# Tuning a nanobody against a DUF1573 domain-containing protein

The most distinctive residue at this site is a tryptophan in a loop of the target, a DUF1573 domain-containing protein. The rest of the site consists largely of strands rich in serine, threonine, glutamine and lysine. All structures and outcomes here are computed predictions, untested by experiment.

Target sequence: MMKFEQTSSDFGEVAQGEKVVLFYTFENAGGSDLVIYEAIPSCGCTSPKFDESPVKPGEKRTVEVTFDSDGWSGKQQKSITFKTNGVPDYTTILLSGTVN

Starting nanobody: QVQLVESGGGSVQPGGSLRLSCVVSGYTSSIVDIGWFRQVPGKGLEWVSGIIRKLGITYYADSVKGRFTISQDNAKNTVYLQMNSLKPEDTAMYYCAADVGEPGYGDGANYWGKGTQVTVSS

This is the structural model for those sequences.
Amino acid sequence: MMKFEQTSSDFGEVAQGEKVVLFYTFENAGGSDLVIYEAIPSCGCTSPKFDESPVKPGEKRTVEVTFDSDGWSGKQQKSITFKTNGVPDYTTILLSGTVN
Amino acid sequence: QVQLVESGGGSVQPGGSLRLSCVVSGYTSSIVDIGWFRQVPGKGLEWVSGIIRKLGITYYADSVKGRFTISQDNAKNTVYLQMNSLKPEDTAMYYCAADVGEPGYGDGANYWGKGTQVTVSS
């Protein structure tokens, strides 16, 4: 089971053109190795970066998420969905905020 | 030119149920996610639930998980929020919002409906 300590983050307000960097920590809360098959962002403006090797039971890892605010304005929500061998097989994290 | 219209709000007693609808019209091919947000006057927007259109994947805020169910009917371009076991703290204006994948549609904005009121009172 891919278990995030925090499944959503609010980046507050940023000026258009700024890059937002957020960190999400997860644990393999299951009893066998967690394999992450895909990380699917809602748009190309959002980039996840993480160690893709199998995650042992009880191991914690960090996903670095970069949101490029260029071309966006107003209230935003963006998501990243991870496909894994776990249960549930999809886990989604969200970032939200405002681009001025 | 995406438009979102919410409906299905109303007043219920605690423990009751409501089903919200969000009808999406216009240029819908750019939409990757549709979600529900809620707002109590004087407070910020709180994310409630979302659905990833291509994959049919649903996800929920912890405060509503197990009570609310988001679903979609692609033939009708409609997203639903089934709200069960409603509590007074669920009282809010509920908005649906559409997230686009690329900023070239519109002014680089996500699209928001005008909202539908849900009131849960004892």

Numbering runs sequentially along each chain and follows no antibody scheme. At the start, the binder's CDR3 lies against target Trp72, and its Asp99 forms a salt bridge with target Lys78. CDR1 reaches target Ser42 and Ser79, while CDR2 and the framework cover the strands. Each step mutates the best design so far, called the baseline.

## The Tyr90 contact on the target and the binder's CDR3

Step 1 is I57P in CDR2, and against the baseline it ranks far lower for predicted binding. Binder Ile57 rests on target Tyr90, whereas the proline variant cannot be placed reliably. Proline restricts the backbone and removes an amide hydrogen, which may distort this part of CDR2. Isoleucine stays.

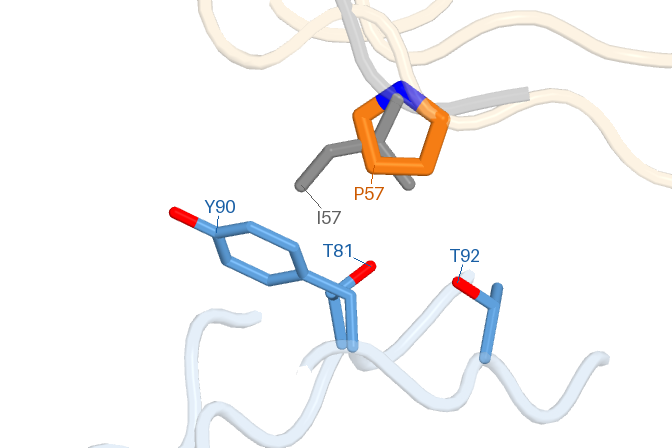
I57P near target Thr81, Tyr90 and Thr92, with the old side chain gray, the new one orange and target residues blue. Here and below, any dashes link polar atoms that lie close in one sampled model; the discussion ignores those that don't recur across predictions.

In step 2, the model suggests that A109F in CDR3 leaves affinity far lower than before. Binder Ala109 only grazes target Ser73 and Gln76, and with phenylalanine no convincing complex emerges. A rigid ring may be hard to fit here, and the mutation is dropped.

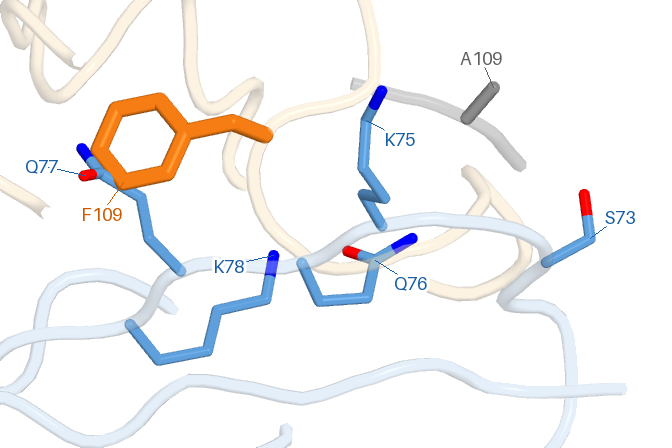
A109F laid onto the earlier design's pose, with target Ser73, Lys75, Gln76, Gln77 and Lys78.

Step 3 examines V100P in CDR3, and the result is a predicted binding gain over the baseline. Valine and proline both sit against target Trp72, although binder Asp99 loses its packing against target Gln77. Proline rings pair well with aromatic faces, and this one may also hold the loop in a suitable shape. V100P joins the baseline.

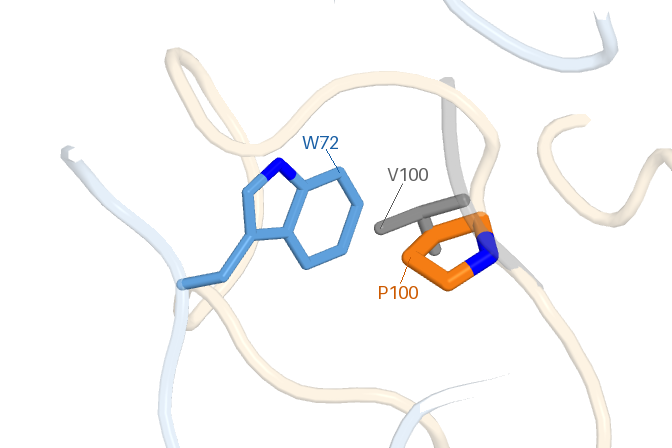
V100P beside target Trp72.

Carrying G101S in step 4, the binder is expected to bind worse than the baseline. Its Gly101 brushes target Ser42, Cys43, Gly44 and Trp72, and the serine variant has no dependable pose. In this version of CDR3, losing glycine's flexibility may be costly, though the contacts cannot confirm that. The baseline stands.

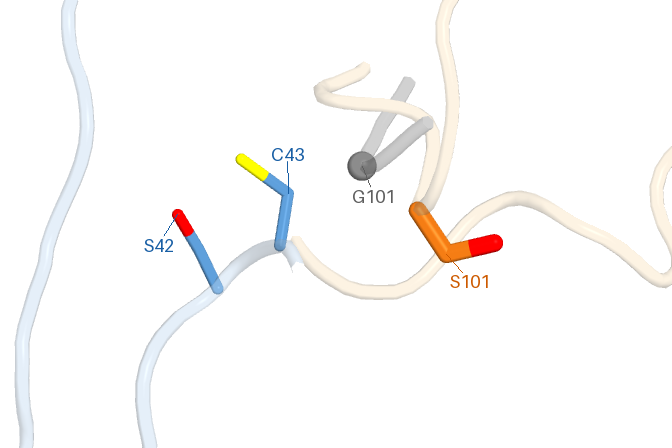
G101S beside target Ser42 and Cys43.

## CDR2 and the target's strands

Step 5, Y59L, ranks below the baseline for computed binding. Binder Tyr59 spans target Thr92 and Leu94, but leucine reaches only Thr92. Binder Leu55 replaces Ile52 against target Thr81, and the backbone hydrogen bond from binder Ala97 to target Gln77 disappears. The broad ring probably covers this strand better, so tyrosine stays.

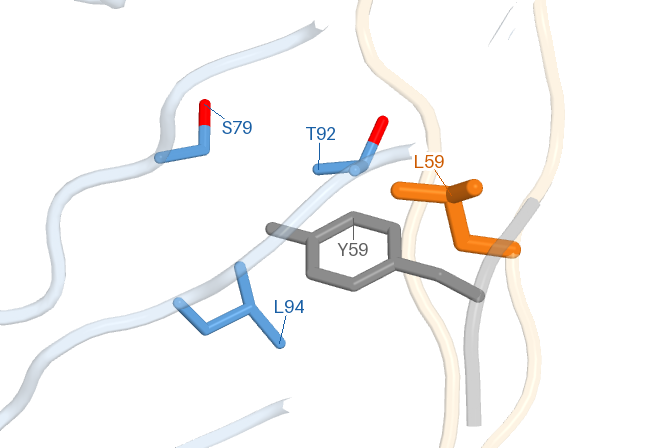
Y59L with target Ser79, Thr92 and Leu94.

Step 6 pairs L55W with A109K, and modelled affinity remains about where it was. Binder Leu55 skims target Tyr90, while tryptophan settles against target Ile40. At binder position 109, lysine keeps alanine's faint contact with target Trp72 and Ser73, but not Gln76. The binder also loses Ile52's packing on target Thr81 and Ala97's hydrogen bond to target Gln77. The effects could be small or could cancel, and neither mutation is kept.

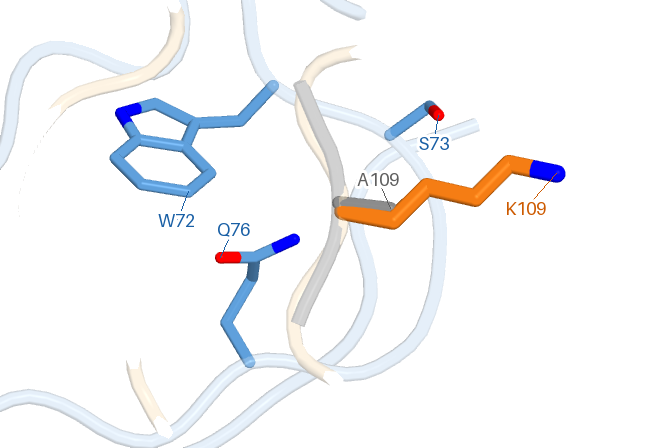
A109K with target Trp72, Ser73 and Gln76.

Step 7 tests I52V with I57V, and predicted binding shows a gain over the baseline. Binder Ile52 presses on target Thr81 and Thr92, whereas the shorter valine only brushes them and Ser79. Binder position 57 still meets target Tyr90. Meanwhile, binder Leu55 gains packing against target Thr81 and Tyr90, and binder Trp47 against target Thr7. Trimming these side chains may let their neighbours settle closer. Both mutations go forward, with their separate contributions unknown.

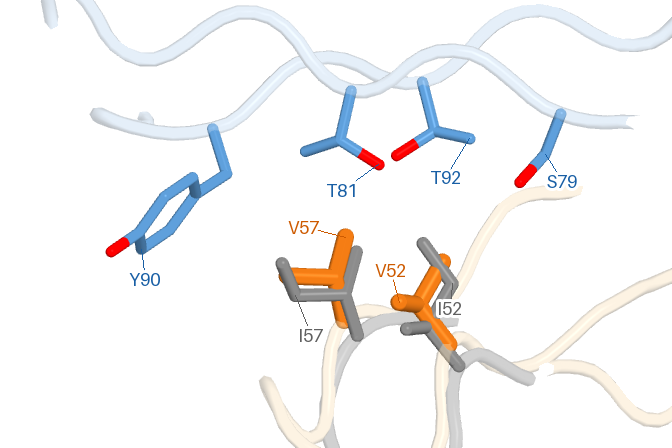
I52V and I57V with target Ser79, Thr81, Tyr90 and Thr92.

## CDR3 along the target's Trp72 loop

With G101S and G108E in step 8, the binder is predicted to bind better than the baseline. Its Ser101 lightly touches target Ser42, Cys43 and Trp72, much as glycine does. At binder position 108, a backbone-to-backbone hydrogen bond with target Ser73 gives way to a glancing contact with target Gly74. Binder Pro100 gains a backbone hydrogen bond to target Lys78, while binder Asn110 lets go of target Gln76 and Gln77, and binder Leu55 of target Thr81.

Since G101S alone is a loss in step 4, serine's effect may depend on Glu108 or the newer CDR2, or glutamate may simply outweigh it. Both mutations enter the baseline.

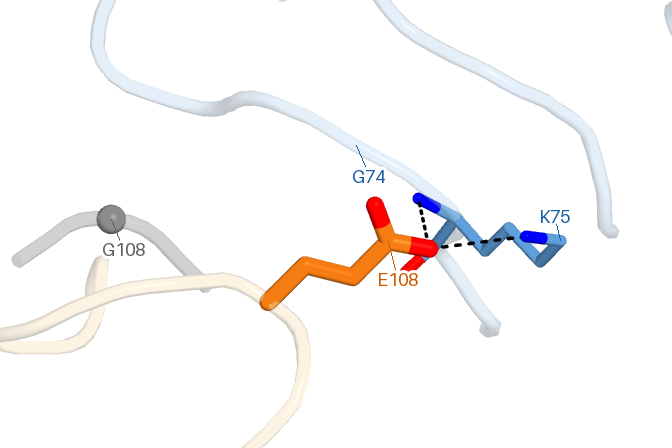
G108E near target Gly74 and Lys75, with the old binder laid onto the new pose.

Step 9 combines E102V and P103Q, which rank far below the baseline for predicted binding. Binder Pro103 nestles against target Gly71 and Trp72, but glutamine finds no lasting partner. Binder position 102 trades a faint contact with target Trp72 for one with Ser42. The binder also loses Val32's packing on target Ser42, and the hydrogen bonds from its Asp33 and Pro100 to target Ser79 and Lys78. Removing the proline is a plausible cause, though this pair does not isolate it. Both are discarded.

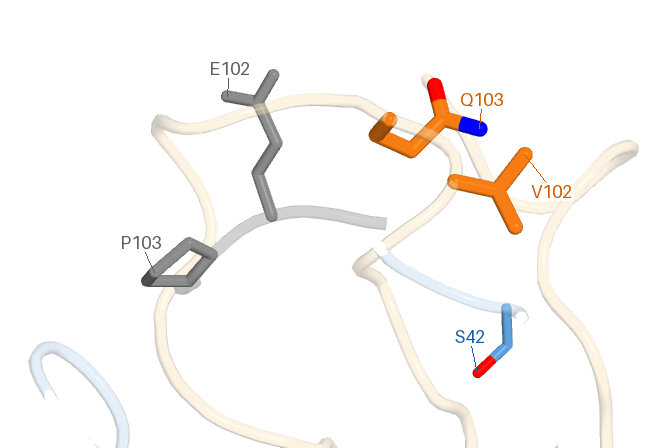
P103Q and E102V with target Ser42, with the old binder laid onto the new pose.

## CDR1 and the other binding loops

For step 10, D33Y with G35R in CDR1, the model puts affinity far lower than before. Binder Asp33 hydrogen-bonds to target Ser79, and binder Gly35 just reaches target Gln77. The variant yields no trustworthy pose. Either large side chain could crowd the target's strand, and neither is kept.

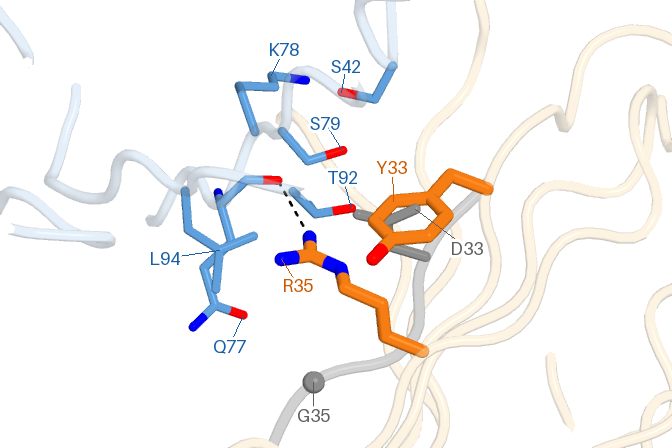
D33Y and G35R with target Ser42, Gln77, Lys78, Ser79, Thr92 and Leu94.

Step 11 looks at P103V alone, and the result is a large loss in predicted binding. Valine contacts target Gly71 and Trp72 just as proline does. Binder Leu55 and Asn110 recover the contacts lost in step 8, but binder Pro100 loses its backbone hydrogen bond to target Lys78. That bond also vanishes in step 9, which suggests that Pro103 helps shape CDR3. Proline stays.

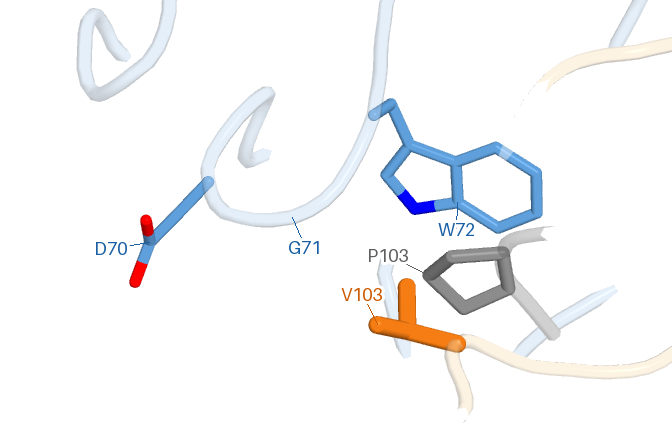
P103V with target Asp70, Gly71 and Trp72.

Carrying L55I in CDR2, the step 12 binder is expected to bind worse than the baseline. Both isomers lie against target Tyr90, so the contacts do not explain the difference. Leucine is retained.

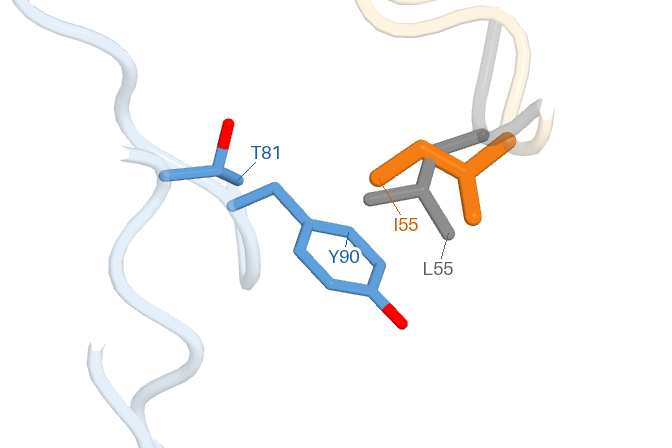
L55I with target Thr81 and Tyr90.

Step 13 is D33Q, which ranks above the baseline for computed binding. Aspartate's hydrogen bond to target Ser79 is replaced by light contacts with target Gln77, Lys78, Ser79 and Leu94, and binder Tyr59 gains packing against target Ile93. A neutral amide may be cheaper to bury than a charged carboxylate, while being slimmer than the tyrosine of step 10. D33Q is carried forward.

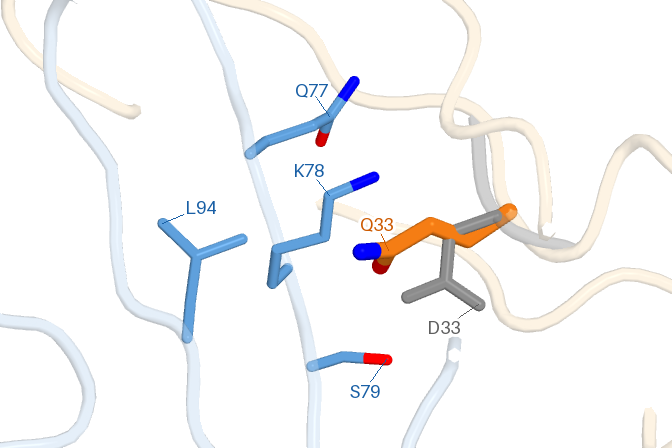
D33Q with target Gln77, Lys78, Ser79 and Leu94.

In step 14, the model suggests that E108D in CDR3 leaves affinity roughly unchanged. In this baseline, binder Glu108 leans on target Ser73, which the shorter aspartate hardly reaches. That packing therefore seems to contribute little. The baseline keeps glutamate.

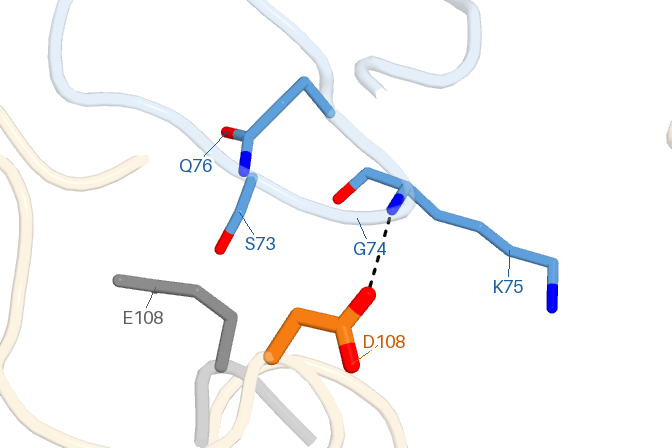
E108D with target Ser73, Gly74, Lys75 and Gln76.

Step 15 examines L55R, and predicted binding falls far short of the baseline. Binder Leu55 sits against target Tyr90, while the arginine variant has no reliable placement. A long, charged side chain may suit this spot poorly, but there are no new contacts to judge by. The mutation is dropped.

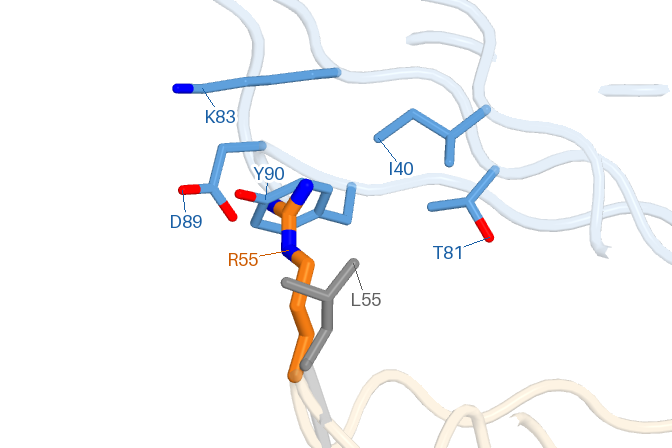
L55R laid onto the earlier design's pose, with target Ile40, Thr81, Lys83, Asp89 and Tyr90.

With S101T in step 16, the binder is predicted to bind far worse than the baseline. Its Ser101 grazes target Ser42, Cys43 and Trp72, and threonine leaves the complex ill-defined. The extra methyl group may crowd that space or strain the CDR3 backbone. Serine stays.

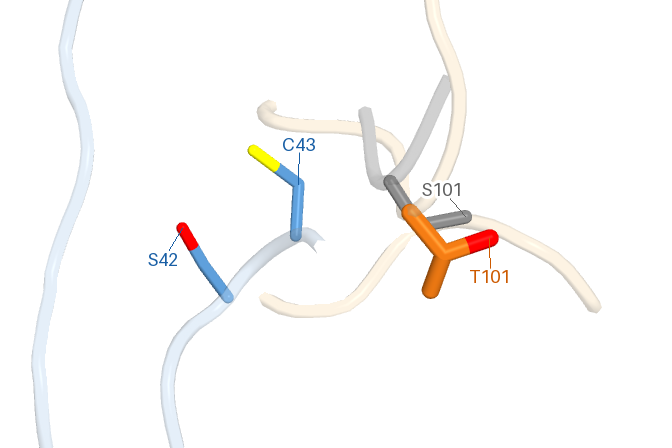
S101T beside target Ser42 and Cys43.

## The interface as a whole

The best design is the one from step 13, carrying D33Q, I52V, I57V, V100P, G101S and G108E. It ranks far above the start for predicted binding, and its interface is modelled with confidence.

Final nanobody: QVQLVESGGGSVQPGGSLRLSCVVSGYTSSIVQIGWFRQVPGKGLEWVSGIVRKLGVTYYADSVKGRFTISQDNAKNTVYLQMNSLKPEDTAMYYCAADPSEPGYGDEANYWGKGTQVTVSS

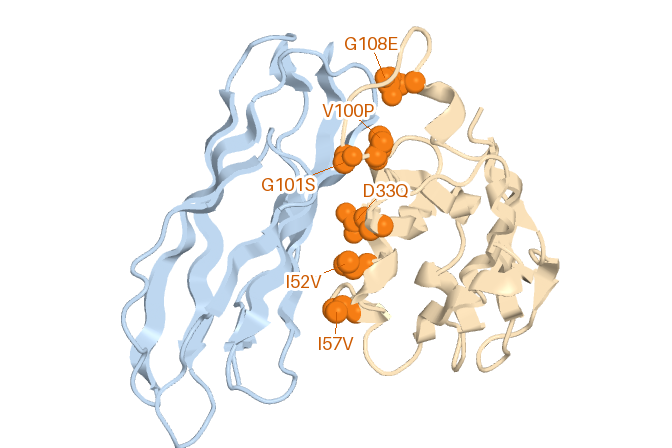
The whole final complex, with the target pale blue, the binder pale orange and side chains that differ from the start as orange spheres.

The predictions favor a CDR3 with prolines at 100 and 103 against target Trp72, and a small, unbranched residue at 101, where serine's gain appears only alongside G108E. Either acidic residue serves at binder position 108. Binder Asp99, never varied, supplies a salt bridge to target Lys78 and a hydrogen bond to target Ser42.

On the strands, they favor an aromatic binder residue at 59 over target Thr92 to Leu94, leucine at 55 against target Tyr90, compact valines together at 52 and 57, and neutral glutamine at 33. The hydrophobic framework residues Phe37, Leu45, Trp47 and Trp112, also never varied, cover a patch that includes target Lys75, Gln77 and Leu94.

In the binder, the predictions argue against replacing Pro103, and against proline at 57, leucine at 59, isoleucine or arginine at 55, threonine at 101, phenylalanine at 109, and bulky residues at 33 and 35 together.